# Mutating an antibody Fv against a class I SAM-dependent methyltransferase

Target methyltransferase: MIKKIILDACCGSRMFHFNKHNPSVLFADNREIETTMKDGDKVRHLEVKPDVFHDFTDMPYENETFWHIVFDPPHLIKGGKNSWLIKKYGKLPENWQEVIKKGFDECMRVLKPNGTLIFKWNETQIPVSKILNVIEYQPIYGHKSGKHNKTHWLAFVKMDNNDYL

Starting Fv: VH: EVQLLESGGGLVQPGGSLRLSCAASGFTLIDHAISWVRQAPGKGLEWVSTISFRGGNTYDAESVKGRFTISRDNSKNTLYLQMNSLRAEDTAVYYCAKLPLKFPSDYGPEPKYPWGQGTLVTVSS VL: QSALTQPRSVSGSPGQSVTISCTGTRSDLRRETSFSWYQQHPGKAPKVIIYDVSKRLSGVPDRFSGSKSGNTASLTISGLQAEDEADYYCSAPVGYDWLFGGGTKVTVL

The site consists mostly of target loops. One stretch, D58 to W67, mixes acidic residues (D58, E62) with hydrophobic ones (M59, P60, Y61). Target K3, K4, L26, E32, P50 to F53, R109 and K112 also contribute.

HC and LC mark the antibody's heavy and light chains, each numbered sequentially. All structures here are models, and the effects on binding are computed from them, not measured. Each design is compared with the template, the best sequence so far.

## 1. HC K98F + LC Y96R

HC K98 in CDR-H3 forms a salt bridge with target E62. LC Y96 in CDR-L3 lies against target D58, M59 and P60 and hydrogen-bonds to the M59 backbone.

Predicted affinity decreases sharply, and no reliable binding mode emerges. Losing either the charge pair or the aromatic packing could be responsible.

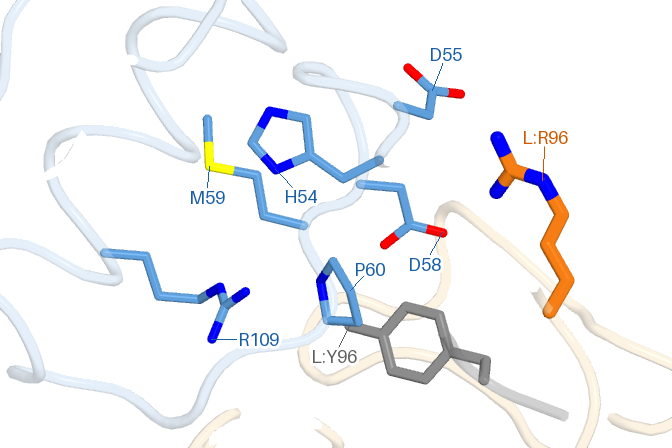
LC Y96R overlaid on the template's pose near target D58, M59 and P60, with the old side chain gray, the new one orange and target residues blue. Here and below, any dashes link polar atoms that lie close in one sampled model; some don't hold up in repeat predictions, and the text doesn't count them.

## 2. HC F53L + HC K98Y

HC F53 in CDR-H2 rests against target Y61, E62, N63 and R109, while HC K98 pairs with that same E62.

This is expected to be a much weaker binder, and its placement is uncertain. Both mutations probably disturb the contacts around target E62, but their effects cannot be separated.

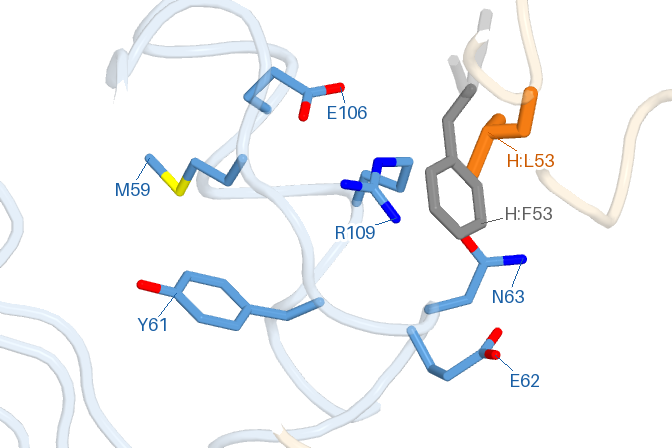
HC F53L overlaid on the template's pose beside target Y61, E62, N63 and R109.

## 3. HC F53L + HC N57I

Leucine again replaces the ring beside target Y61. HC N57, also in CDR-H2, touches and hydrogen-bonds to target D58.

The pair is predicted to be strongly deleterious, leaving no trustworthy complex even with HC K98 intact. Isoleucine's side chain cannot hydrogen-bond and leucine lacks a flat aromatic face, so either may contribute.

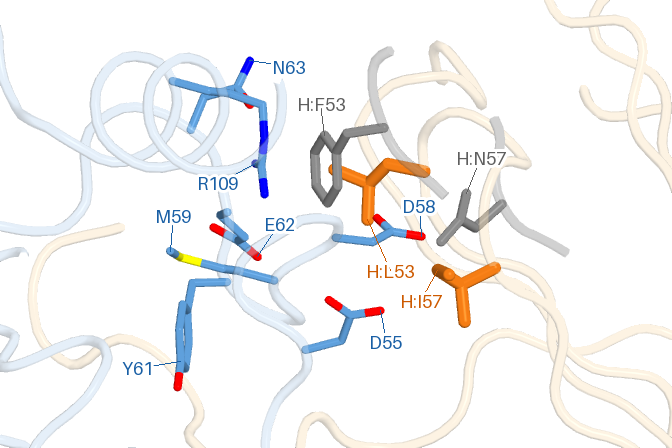
HC F53L + HC N57I with target D58, Y61, E62 and R109.

## 4. LC K55N + LC Y96F

LC K55 in CDR-L2 has no consistent target contact. LC Y96 covers target D58 to P60 and bonds to the M59 backbone.

Predicted affinity increases, and this design becomes the template. LC F96 keeps the packing without the hydrogen bond, which suggests that the hydroxyl is dispensable. LC N55 makes no lasting contact either, though an indirect contribution remains possible.

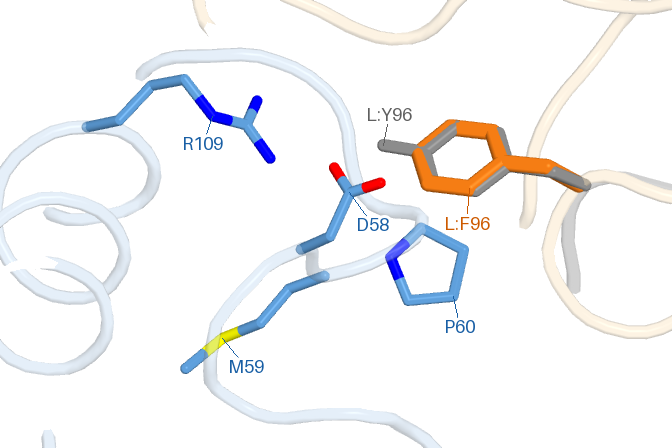
LC Y96F beside target D58, M59 and P60.

## 5. HC D31L

HC D31 in CDR-H1 hydrogen-bonds through its backbone to target N63.

The mutation is expected to hurt badly, and the Fv can no longer be placed reliably. The contacts do not explain this, since leucine has the same backbone. Aspartate may support the loop's shape or suit a solvent-exposed position.

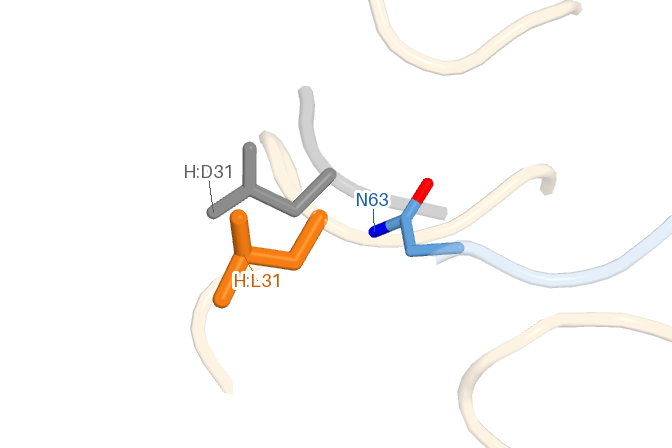
HC D31L overlaid on the template's pose near target N63.

## 6. HC D31I + HC S105Y

HC D31 makes the backbone bond to target N63, and HC S105 in CDR-H3 hydrogen-bonds to target K112.

Predicted affinity falls steeply, with no dependable interface to inspect. Given design 5, a hydrophobic residue at HC 31 may be enough to cause this, so the tyrosine's effect is unknown.

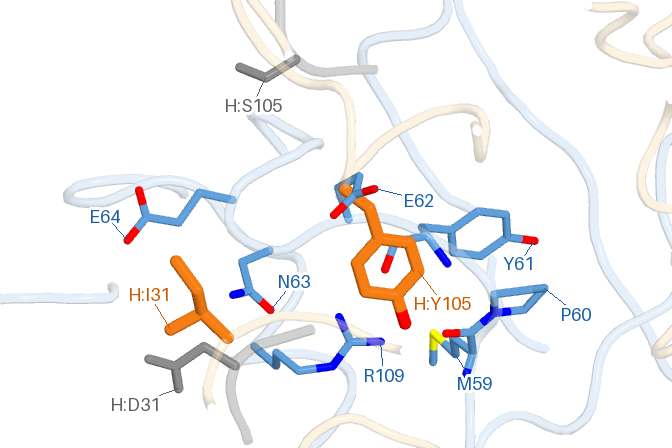
HC D31I + HC S105Y overlaid on the template's pose near target M59 to E64.

## 7. HC S105N

The serine that bonds to target K112 now changes alone.

The mutation is predicted to be neutral, so the template keeps serine. HC N105 retains the bond and adds one to the target E64 backbone. Elsewhere, HC F103 loses contact with target Y61, while a like-charge approach between LC E32 and target D51 disappears. These changes may roughly cancel.

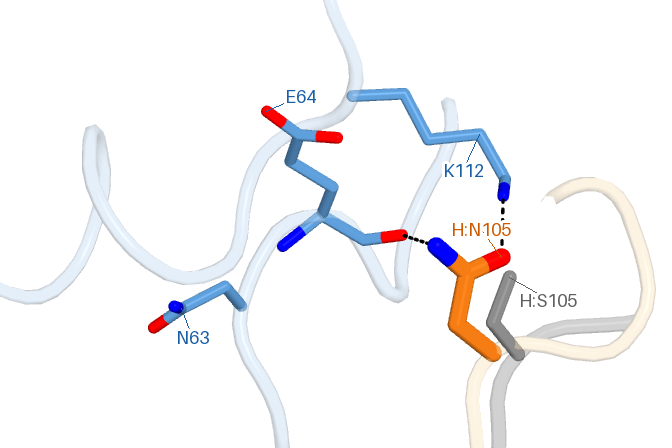
HC S105N with target N63, E64 and K112.

## 8. HC F53W + HC L101T

HC F53 and HC L101 both contact target Y61 and E62, and the leucine, in CDR-H3, also reaches target P60.

A far weaker binder is expected, and the model finds no convincing orientation. Tryptophan may be too bulky, or threonine too short and polar to replace leucine's packing.

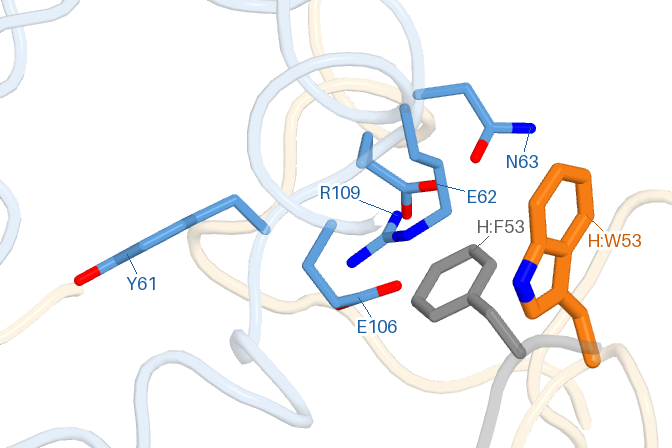
HC F53W overlaid on the template's pose among target Y61, E62, N63 and R109.

## 9. HC F53E + LC E32K

HC F53 touches target Y61 to N63 and R109. LC E32 in CDR-L1 sits against target D51, although both are negative.

The combination is predicted to be highly deleterious, and its binding geometry is unresolved. Glutamate at HC 53 plausibly sacrifices packing and repels target E62. That could mask any benefit of the LC charge reversal.

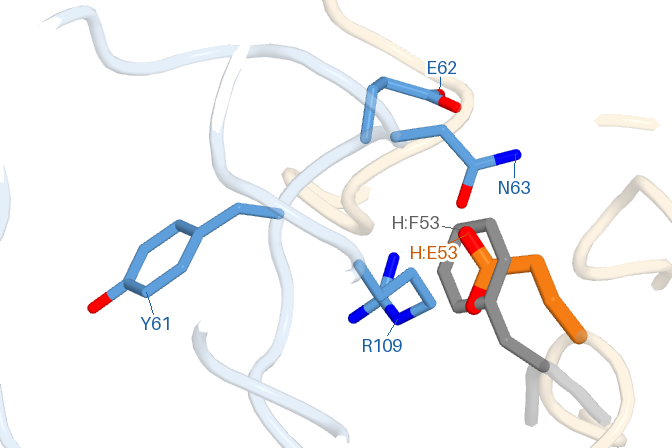
HC F53E overlaid on the template's pose near target Y61, E62, N63 and R109.

## 10. HC K102Y

HC K102 in CDR-H3 leans on target V52 and forms no salt bridge with the target.

This mutation is expected to help, and it joins the template. HC Y102 keeps the V52 contact and adds target P60 and Y61. An aromatic ring probably suits this hydrophobic patch better than lysine does. The gain comes despite losing the HC S105 bond to target K112 and the HC Y107 contact with target W67.

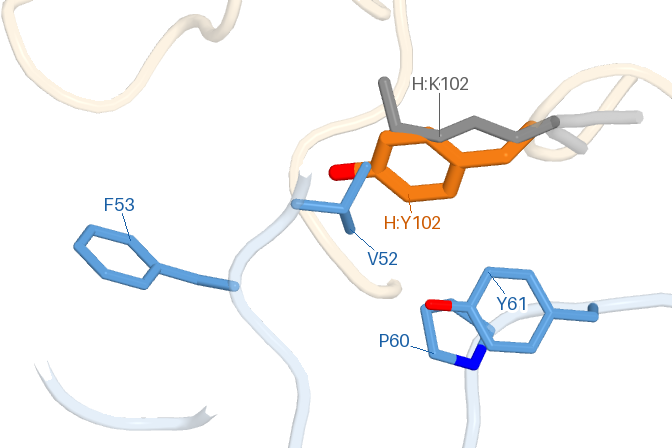
HC K102Y with target V52, F53, P60 and Y61.

## 11. HC D31V + LC G95P

HC D31 bonds to target N63, while LC G95 in CDR-L3 only grazes target P60.

Predicted affinity decreases greatly, and no well-defined complex results. Valine fits the pattern of leucine and isoleucine at HC 31, although proline could also distort CDR-L3.

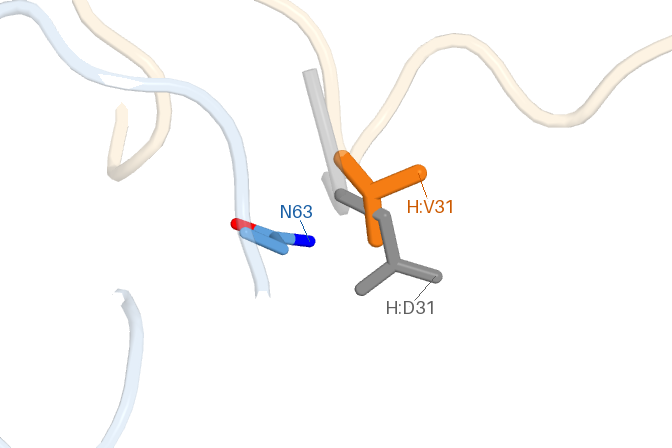
HC D31V beside target N63.

## 12. HC F53S

The ring lying against target Y61, E62, N63 and R109 is replaced with no accompanying mutation.

Serine is predicted to be severely deleterious, leaving the Fv without a credible placement. This isolates HC F53 as important, probably because it fills space that a small polar side chain cannot. The leucine, tryptophan and glutamate designs are consistent with a need for phenylalanine's particular shape, though each carries a second mutation.

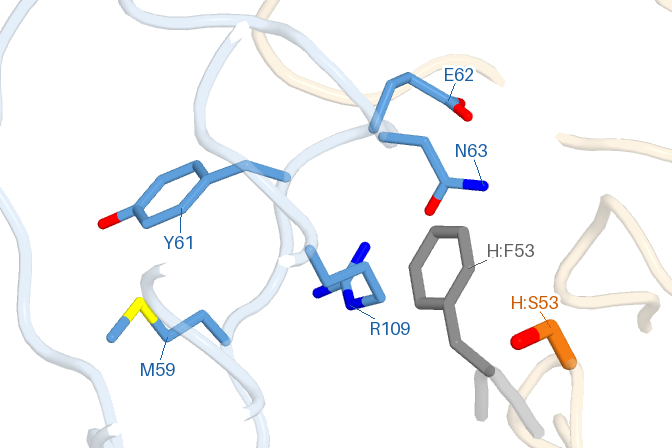
HC F53S overlaid on the template's pose beside target Y61, E62, N63 and R109.

## 13. LC R31P + LC S54D

LC R31 in CDR-L1 just brushes target D51, and LC S54 in CDR-L2 has no stable target partner.

The pair is predicted to be beneficial and is carried into the template. LC P31 settles against target D51, and LC D54 forms a salt bridge with target K3, while HC D106 loses its own bridge to that lysine. HC Y102 gains contacts with target K4, L26 and T65. A stiffer CDR-L1, the new charge pair or both could explain the gain.

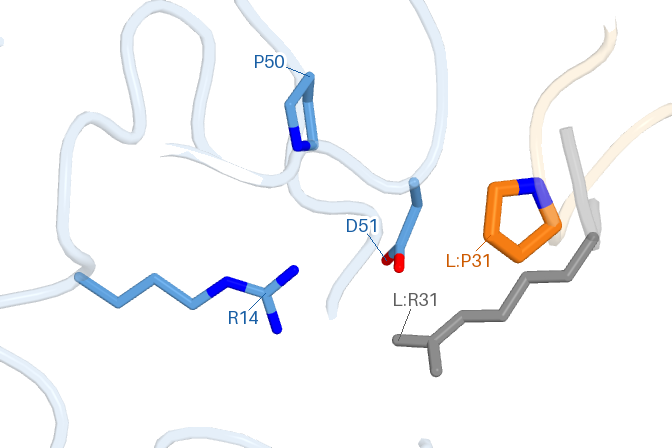
LC R31P with target R14, P50 and D51.

## 14. HC F103Y + HC Y107F

In the current template, HC F103 touches target E62, and HC Y107 is back against target W67.

Predicted affinity is essentially unchanged, so the template stands. Both rings keep their partners. HC Y103 also reaches target T65, and the HC F107 backbone bonds to target K112. The rings seem to matter more than which one carries a hydroxyl.

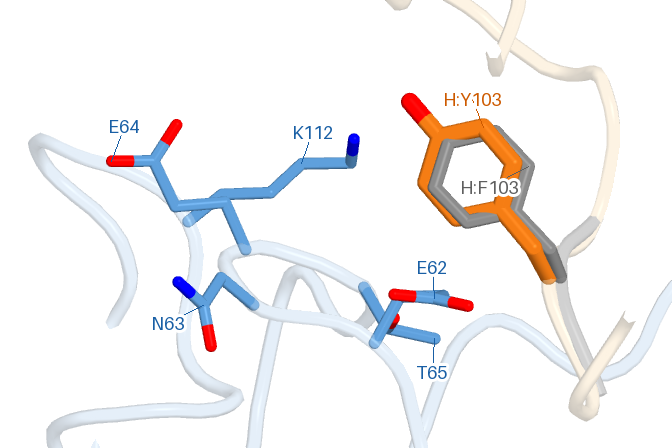
HC F103Y near target E62 to T65 and K112.

## The resulting Fv and what the target wants

Design 13 is the best overall, carrying HC K102Y + LC R31P + LC S54D + LC K55N + LC Y96F. It is expected to be a much stronger binder than the starting Fv, and its interface is modelled with confidence.

Final Fv: VH: EVQLLESGGGLVQPGGSLRLSCAASGFTLIDHAISWVRQAPGKGLEWVSTISFRGGNTYDAESVKGRFTISRDNSKNTLYLQMNSLRAEDTAVYYCAKLPLYFPSDYGPEPKYPWGQGTLVTVSS VL: QSALTQPRSVSGSPGQSVTISCTGTRSDLRPETSFSWYQQHPGKAPKVIIYDVDNRLSGVPDRFSGSKSGNTASLTISGLQAEDEADYYCSAPVGFDWLFGGGTKVTVL

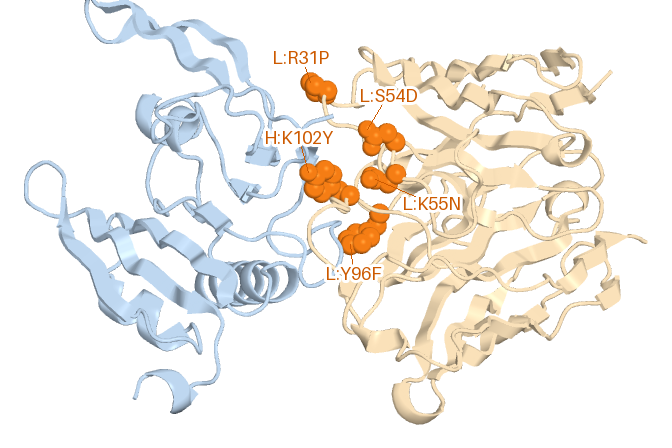
The final complex, with the target pale blue, the Fv pale orange and side chains that differ from the start as orange spheres.

The predictions favor hydrophobic and aromatic coverage of the target loop around P60 and Y61: phenylalanine at HC 53 and LC 96, leucine at HC 101 and tyrosine at HC 102. HC F53 and HC Y102 have the clearest support, from single mutations. In the final model, that tyrosine also hydrogen-bonds to the target K4 backbone.

Around this core, the favored designs match polar groups. HC S52, N57 and Y59 hydrogen-bond to target D58. HC K98 pairs with target E62, LC R30 with target E32, and LC D52 and D54 with target K3. Proline fits at LC 31, and conservative changes appear tolerated at HC 103, 105 and 107.

The predictions argue against replacing HC F53 or putting a hydrophobic residue in place of HC D31. Aromatics at HC 98, isoleucine at HC 57, threonine at HC 101 and arginine at LC 96 also look risky, though that evidence comes only from paired mutations.